# Substitutions in an antibody Fv modelled against an Immunity protein 63 domain-containing protein

The target is an Immunity protein 63 domain-containing protein from Enterobacterales.

Target sequence: MATPYLEIHGKEYHFIVNERGTEIARKVTLSDDEILYWFVECGVVGLATKYAAMNSSPEKEFRDVYFRKQYSLMLSIKPEWATRKHKEFTEILSA

Starting Fv, numbered sequentially along each chain: VH: QVQLVQSGAEVKKPGASVKVSCKASGYTFTKYGIHWVRQAPGQGLEWMGYIKPKNGEAKYNEKFRGKATMTSDTSASTAYMELSSLRSDDTAVYYCARDLGFLYGFPYWGQGTTVTVSS VL: DIVMTQSPSTLSASVGDRVTITCKASQDIEIGLAWYQQKPGKAPKLLISDASVLQSGVPSRFSGSGSGTEFTLTISSLQPDDFATYFCQQYFYYPFTFGQGTKLEIK

Here is the predicted structure of the unmutated complex.
């Protein structure tokens, strides 16, 4: 899996994903909080994916385990980021 | 403001059916699940299942599979629960409750519907 | 099914006391736990979600803690309005299950 990296251009934070030498994604922000969120989110997704793979069952579906684990990890780091995840996941499930 | 208003109390004989309604207002009905919880007299709370109004998906506590049928009508912003083949031990207060979307704590509850089953 | 065991079943206390109610899960439920207050003839009221998240409009004297299998609800200074029955509920595994309740009575 491609590892994202940071470039700083003046006051801009650039969150960049390369795959096989090709840039496949770039996000830009002026916000310290936003750039930290994006990098922490990558780690959280990775941990939640591994956790859900080991802990899913007929009583507890992979998607529910995966989303709940991301939320709980964010809550332990920064409650505002957990609130953000809650809103994001609610929108995904209602779309 | 979010509100869940349930249909009125019912008195039924054993073997009958009852359909309880739960009319939602103050939010986008399809964004959240509606759960049903019962409370027998002097007893604790028991989760019966949910309906997702968005797609009509229902999930049942296996204890109530075959007893309860959960449906919704998105055009009326109303959820329903039908109890069939009523017995005296189905006597309880039945609540509808709204979840938090992806999360399942219930911040909003209906006022409850008392169903009494007696011969 | 996940069994939620509350202790104590009944608690007598005075206004101003600090009270603690515990809830044990039969399996690891992470933080998938809520606390409710219920008064006679009323629907339950959500106090705390996700083990520790205080709900809007709930007084700050209420707090929740725990993860995994052990959880606590604490009222730091008991008020007259707090005499009620309290339930925990897990929502990590289907079916969702409630504790048997703790009745908090005035001494």
């Amino acid at each position: 899996m491609a590892t994202p990296y940071l470039e700083i251009h003046g006051k801009e934070y650039h969150f960049i994903v390369n795959e096989r030498g090709t840039e496949i994604a770039r996000k830009v922000t002026l916000s310290d909080d936003e750039i930290l969120y994006w990098f922490v989110e990558c780690g959280v997704v990775g941990l939640a994916t591994k956790y859900a793979a080991m802990n899913s069952s007929p009583e507890k579906e992979f998607r529910d385990v995966y989303f709940r684990k991301q939320y709980s990890l964010m809550l332990s780091i920064k409650p505002e980021w957990a609130t953000r995840k809650h809103k994001e996941f609610t929108e995904i499930l209602s779309a | 403001q979010v509100q869940l208003v349930q249909s009125g109390a019912e008195v039924k004989k054993p073997g009958a059916s009852v359909k309880v309604s739960c009319k939602a207002s103050g939010y986008t009905f399809t964004k959240y699940g509606i759960h049903w919880v019962r409370q027998a007299p002097g007893q604790g709370l028991e989760w019966m299942g949910y309906i997702k109004p968005k797609n009509g998906e229902a999930k049942y506590n296996e204890k109530f599979r075959g007893k309860a049928t959960m449906t919704s009508d998105t055009s009326a912003s109303t959820a329903y629960m039908e109890l069939s083949s009523l017995r005296s031990d189905d006597t309880a207060v039945y609540y509808c409750a709204r979840d938090l979307g992806f999360l399942y704590g219930f911040p909003y509850w209906g006022q409850g519907t008392t169903v009494t089953v007696s011969s | 099914d996940i069994v939620m065991t509350q202790s104590p079943s009944t608690l007598s206390a005075s206004v101003g006391d600090r009270v603690t109610i515990t809830c044990k899960a039969s399996q690891d439920i992470e933080i998938g736990l809520a606390w409710y207050q219920q008064k006679p003839g009323k629907a339950p009221k959500l106090l705390i979600s996700d083990a520790s998240v205080l709900q809007s409009g709930v007084p700050s004297r209420f707090s929740g803690s725990g993860s995994g299998t052990e959880f606590t609800l604490t009222i730091s200074s008991l008020q007259p309005d707090d005499f009620a029955t309290y339930f925990c509920q897990q929502y990590f595994y289907y079916p969702f299950t409630f504790g048997q309740g703790t009745k908090l009575e005035i001494k």

Every structure and binding outcome described here comes from computational prediction rather than measurement.

## Heavy-chain G101S

What G101S does, in the prediction, is greatly boost binding, and the variant becomes the current lead. Glycine at this CDR-H3 position only grazes target Thr90, whereas serine packs against it. Three other heavy-chain contacts appear: Tyr32 meets target Thr90, Lys59 forms a salt bridge with target Glu61, and Tyr104 hydrogen-bonds to target Asp64. Replacing the flexible glycine may steady the whole loop.

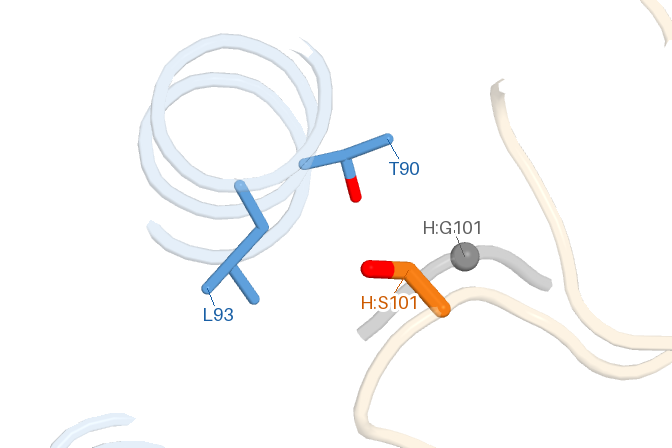
Heavy-chain G101S, with the old residue in gray, the new side chain in orange, and target Thr90 and Leu93 in blue. Dashes in these pictures mark polar contacts in a single prediction; some don't hold up in repeat predictions, and the text doesn't count them.

## Light-chain D50T

Following D50T, the complex is predicted to be much less stable, so aspartate stays. This CDR-L2 residue both hydrogen-bonds to and rests against target Tyr71. The threonine variant cannot be placed reliably on the target, leaving its contacts unknown, but a carboxylate is plausibly the better partner for the tyrosine hydroxyl.

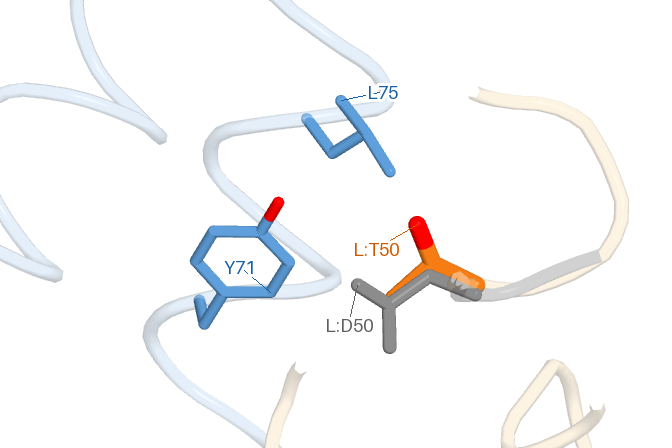
Light-chain D50T superimposed on the earlier design's pose, with target Tyr71 and Leu75.

## Light-chain Y91F

The binder with Y91F is predicted to underperform the current lead by a wide margin and is set aside. In CDR-L3, Tyr91 lies against target Arg68 and bonds to it through the backbone, while phenylalanine makes no lasting contact. Heavy-chain Lys31, Lys59 and Tyr104 also lose their respective contacts with target Thr90, Glu61 and Asp64. Removing a hydroxyl cannot directly explain a lost backbone bond, so this polar group may help position the loops.

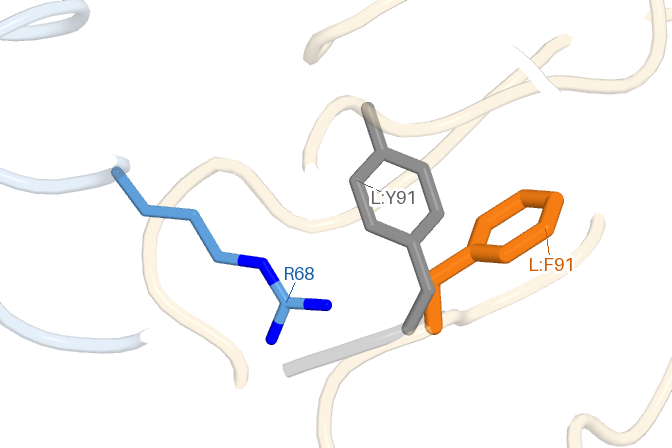
Light-chain Y91F with target Arg68.

## Heavy-chain Y104K

If Y104K is engineered into this binder, the target is expected to find it an essentially unchanged partner, and tyrosine is retained. The hydrogen bond from this CDR-H3 position to target Asp64 disappears, and lysine finds no regular partner. Heavy-chain Lys54 meanwhile gains a bond to the backbone of target Leu93. The tyrosine's bond therefore seems either dispensable or readily offset.

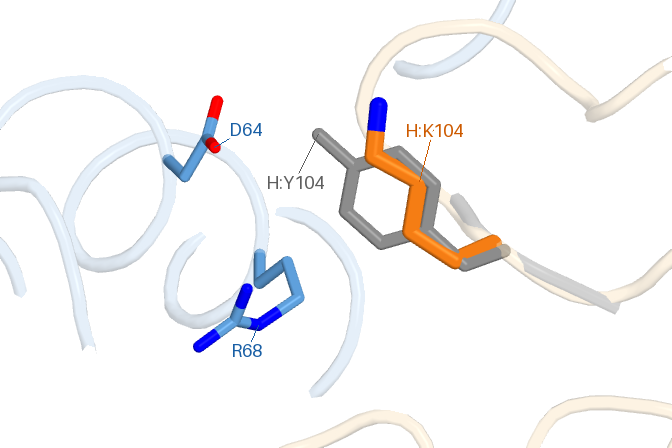
Heavy-chain Y104K with target Asp64 and Arg68.

## Heavy-chain G105Y

G105Y is evaluated next, and the result is a tighter predicted binder than the current lead, which it replaces. Glycine has no persistent target contact, and the new CDR-H3 tyrosine only brushes target Tyr71. Light-chain Asp50 shifts its packing from target Tyr71 to Leu75. These small changes do not explain the gain, although the ring might brace the loop.

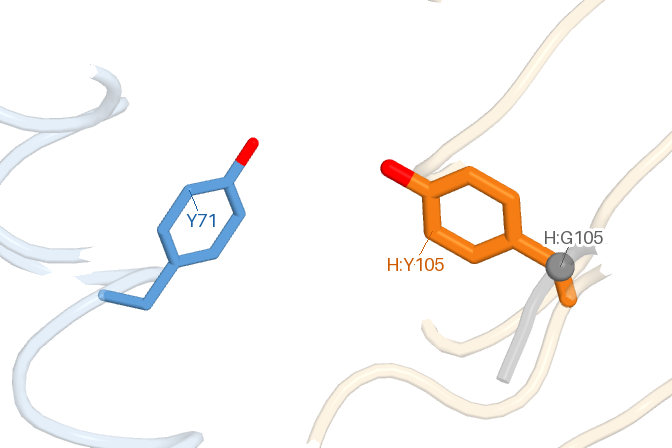
Heavy-chain G105Y with target Tyr71.

## Heavy-chain L100R

The L100R variant is predicted to bind about as well as the current lead and is not carried forward. Leucine and arginine both sit against target His86 and bond to it through the CDR-H3 backbone. Arginine adds a further hydrogen bond to that histidine without evident benefit, suggesting that extra side-chain contact here counts for little.

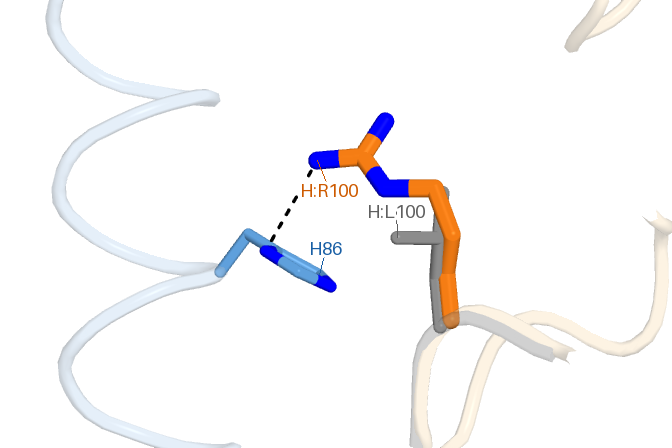
Heavy-chain L100R with target His86.

## Light-chain F92Y

In essence, F92Y leaves predicted binding as it was, so phenylalanine remains. Either CDR-L3 ring packs against target Lys60, with a backbone hydrogen bond to target Arg68. Tyrosine adds hydrogen bonds to target Tyr51 and Lys60, but these may merely repay the cost of taking the polar groups away from water.

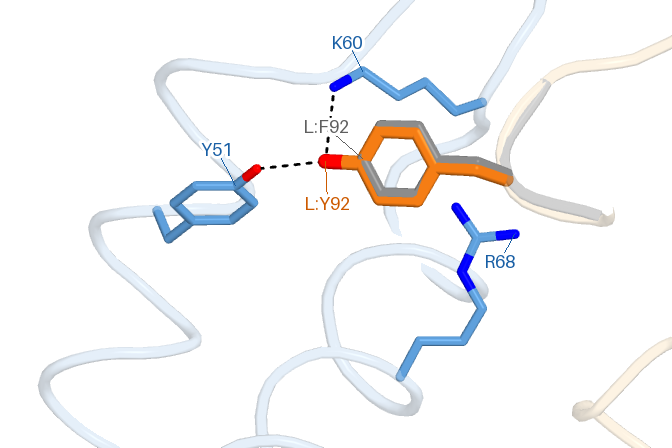
Light-chain F92Y with target Tyr51, Lys60 and Arg68.

## Heavy-chain K52Y+L103K

Following K52Y+L103K, the modelled complex is far less stable, and neither substitution is kept. In CDR-H2, Tyr52 removes a positive charge near target Arg63 and bonds to the backbone of target Leu93. In CDR-H3, Lys103 preserves leucine's packing against target Tyr71 and His86, adding a hydrogen bond to the former and contact with target Arg68.

Heavy-chain Phe102, however, loses target Tyr71, while light-chain Asp50 shifts back to that ring from target Leu75. Placing a charge in a hydrophobic site beside an arginine is a plausible cost, but neither substitution is tested alone.

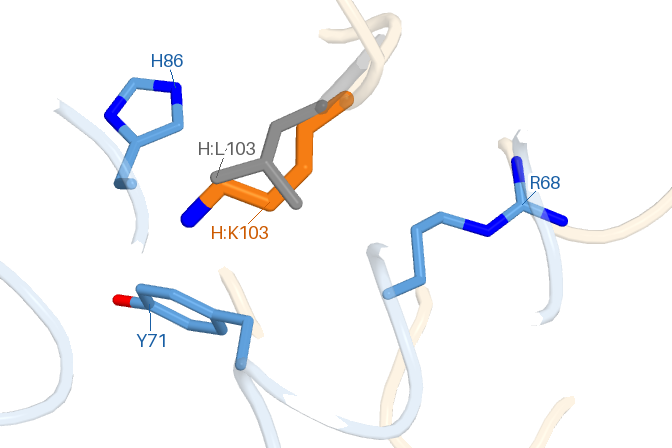
Heavy-chain L103K with target Arg68, Tyr71 and His86.

## Light-chain Y94P

The binder with Y94P is predicted to outbind the current lead and takes its place. Proline keeps this CDR-L3 position against target Glu59 but gives up tyrosine's backbone bond to that residue and its hydrogen bond to target Asp64. Heavy-chain Tyr104 also stops packing against that aspartate.

In exchange, heavy-chain Lys59 bonds to the backbone of target Glu59, heavy-chain Leu103 reaches target Arg68, and the backbone of light-chain Phe92 bonds to target Lys60. Proline may favor a loop shape that suits the neighboring residues.

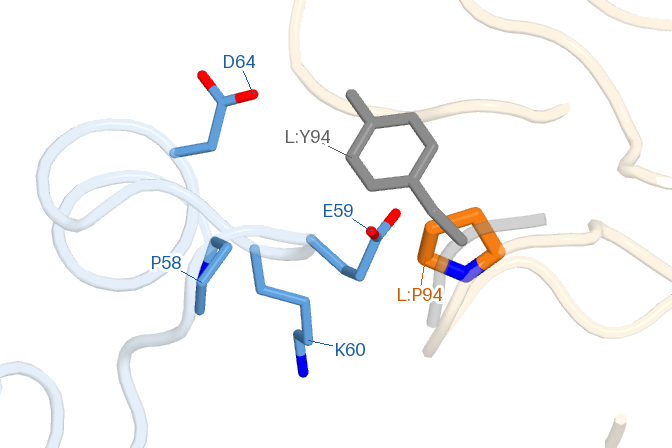
Light-chain Y94P with target Pro58, Glu59, Lys60 and Asp64.

## Heavy-chain F102R

With F102R built in, the Fv is expected to be a much looser partner, and the current lead stands. Phe102 of CDR-H3 nestles among target Phe67, Arg68, Tyr71, His86, Phe89 and Leu93. Arginine retains only Phe67 of these and forms a salt bridge with target Asp64, but approaches the like charge of target Arg63.

Although heavy-chain Ser101 gains a backbone bond to target His86, heavy-chain Lys31 loses its salt bridge to target Glu91, and heavy-chain Lys54 loses contacts with target Ser94 and Ala95. This largely aromatic pocket appears ill suited to a charged side chain.

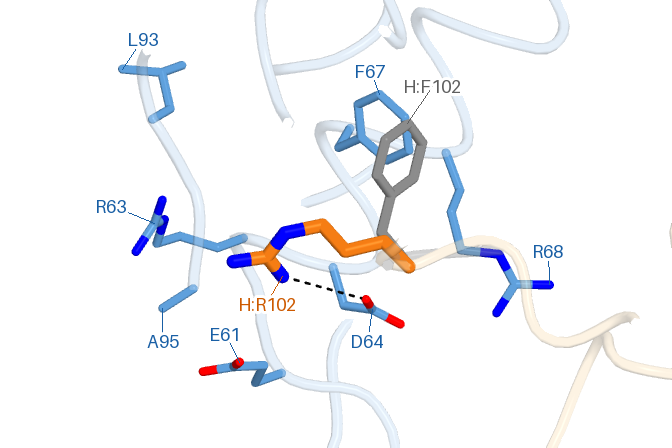
Heavy-chain F102R with target residues including Arg63, Asp64, Phe67 and Arg68.

## Light-chain Y93I+P94A

The pair under evaluation is Y93I+P94A, and the variant is computed to bind about as tightly as the current lead, which is retained. Isoleucine keeps tyrosine's packing against target Lys60, but both CDR-L3 positions let go of target Glu59. The hydrogen bonds that heavy-chain Lys59 and light-chain Phe92 gained with proline also vanish. The contacts do not explain the tie, and one substitution may offset the other.

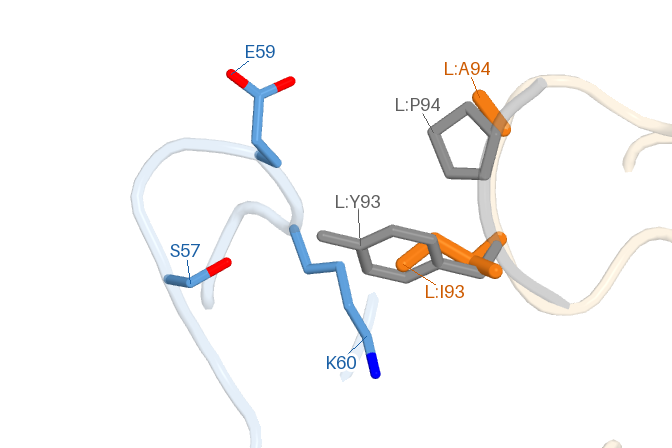
Light-chain Y93I+P94A with target Ser57, Glu59 and Lys60.

## Heavy-chain L100A + light-chain Y93T

The L100A+Y93T variant is predicted to bind more avidly than the current lead, and both substitutions are carried forward. Heavy-chain Ala100 loses leucine's packing against target His86 but preserves the backbone bond. Light-chain Thr93 gives up target Glu59, stays against target Lys60 and adds a hydrogen bond to it. A short polar side chain may suit that lysine, though the gain cannot be assigned to either substitution.

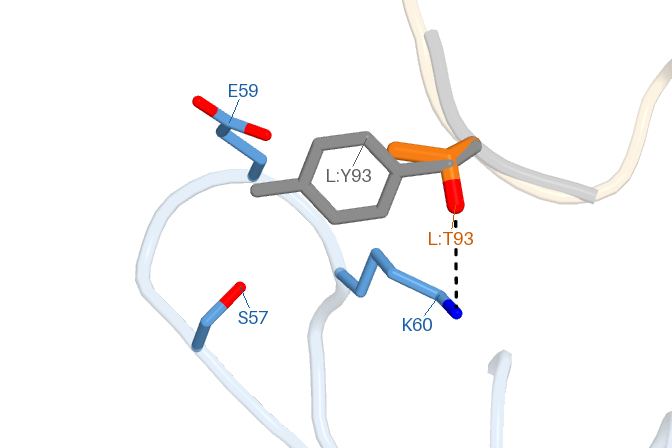
Light-chain Y93T with target Ser57, Glu59 and Lys60.

## Heavy-chain F102N

What F102N does is reduce predicted binding, so phenylalanine stays. Asparagine hydrogen-bonds to the side chain and backbone of target Asp64 and still touches target Arg68, Phe89 and Leu93, but no longer Phe67, Tyr71 or His86. Among other shifts, heavy-chain Leu103 trades target Arg68 for Phe89. As with arginine, polar bonds apparently cannot replace a ring that fills the pocket.

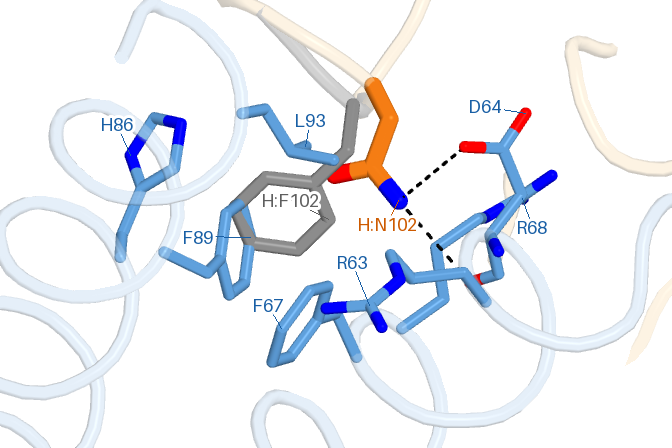
Heavy-chain F102N with target residues including Asp64, Arg68, Phe89 and Leu93.

## Heavy-chain Y104D

Following Y104D, the complex is predicted to be about equally stable, and the substitution is not adopted. Aspartate exchanges tyrosine's hydrogen bond to target Asp64 for a salt bridge with target Arg68. That arginine gains bonds to the backbones of heavy-chain Phe102 and light-chain Tyr91 but loses contact with heavy-chain Leu103. Since lysine is also tolerated, the position seems fairly indifferent to charge.

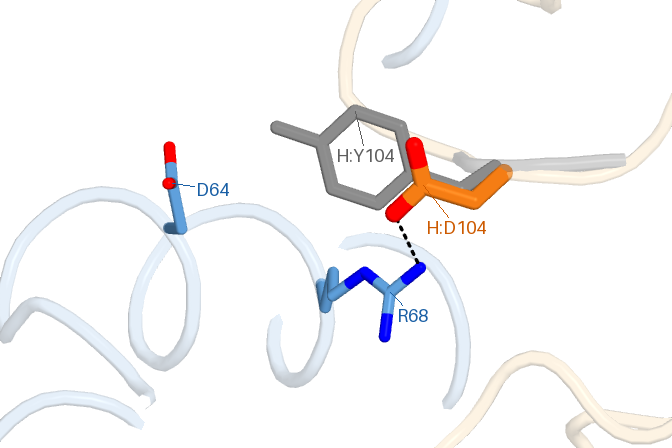
Heavy-chain Y104D with target Asp64 and Arg68.

## Heavy-chain K52R + light-chain I31W

The binder with K52R+I31W underperforms the current lead in the prediction and is dropped. Heavy-chain Lys52 only skims target Asp64, and arginine holds no consistent contact. In light-chain CDR-L1, Ile31 rests against target Ser72, a contact that tryptophan loses. The larger ring may not fit against this helix, but its effect is not isolated.

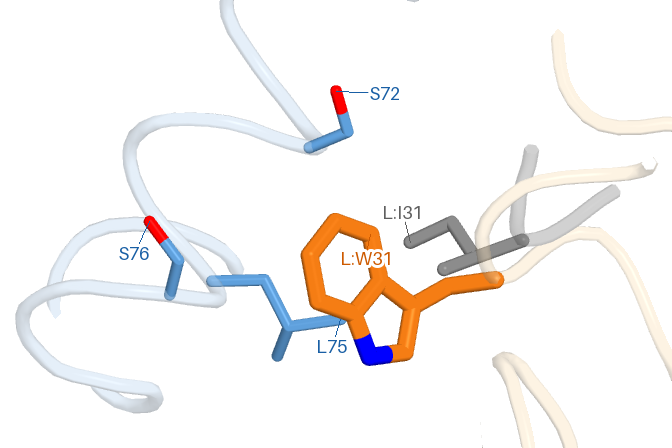
Light-chain I31W with target Ser72, Leu75 and Ser76.

## Light-chain Y91H

The Y91H variant is expected to bind about as well as the current lead, so tyrosine is kept. In this background Tyr91 has no stable target contact, whereas histidine bonds to target Arg68 through both backbone and side chain. Light-chain Glu30 and Asp50 lose their packing against target Tyr51 and Leu75, respectively. Taken with Y91F, this suggests a preference for a ring bearing a polar group, although the backgrounds differ.

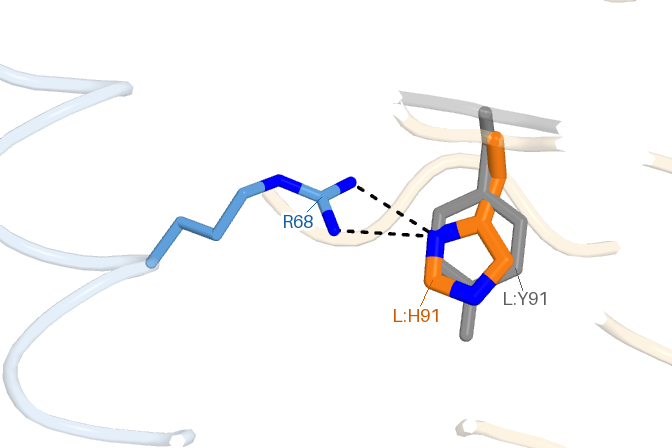
Light-chain Y91H with target Arg68.

## The resulting design and what the predictions favor

The best design overall combines heavy-chain L100A+G101S+G105Y with light-chain Y93T+Y94P. It is predicted to bind far better than the starting Fv, and its interface is modelled with confidence.

Final Fv: VH: QVQLVQSGAEVKKPGASVKVSCKASGYTFTKYGIHWVRQAPGQGLEWMGYIKPKNGEAKYNEKFRGKATMTSDTSASTAYMELSSLRSDDTAVYYCARDASFLYYFPYWGQGTTVTVSS VL: DIVMTQSPSTLSASVGDRVTITCKASQDIEIGLAWYQQKPGKAPKLLISDASVLQSGVPSRFSGSGSGTEFTLTISSLQPDDFATYFCQQYFTPPFTFGQGTKLEIK

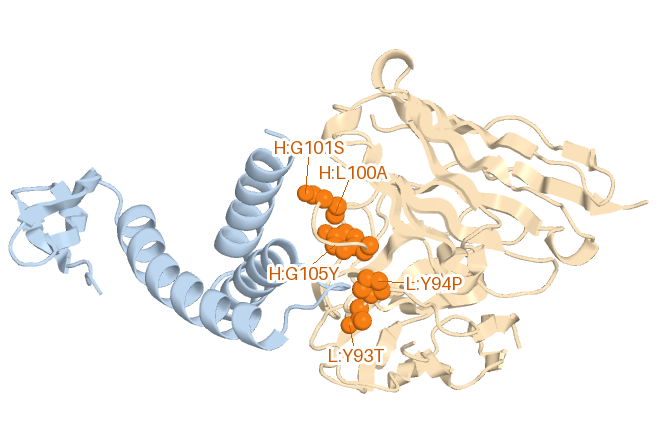
The final complex, with the target in pale blue, the binder in pale orange, and side chains that differ from the start as orange spheres.

The predictions favor an interface centered on heavy-chain Phe102, whose ring lies among the helical target residues Phe67, Arg68, Tyr71, His86, Phe89 and Leu93. Nearby in the heavy chain, they prefer serine at 101, against target Thr90, and tyrosine at 105 over glycine. Leucine is the safer choice at 103, while position 100 bonds to target His86 through its backbone with every side chain tried, and 104 accepts either charge. Heavy-chain Lys31 and light-chain Glu30 form salt bridges with target Glu91 and Lys69, respectively, though neither is varied.

In the light chain, the predictions favor aspartate at 50 facing target Tyr71, a polar ring at 91, and proline over tyrosine at 94. Light-chain Thr93 is supported only together with heavy-chain Ala100.

They disfavor charged or polar replacements for heavy-chain Phe102, the light-chain substitutions D50T and Y91F, and two pairs: heavy-chain K52Y+L103K, and heavy-chain K52R + light-chain I31W. Extra hydrogen bonds alone often bring no predicted gain, so keeping the pocket filled and the surrounding loops well positioned appears to matter more.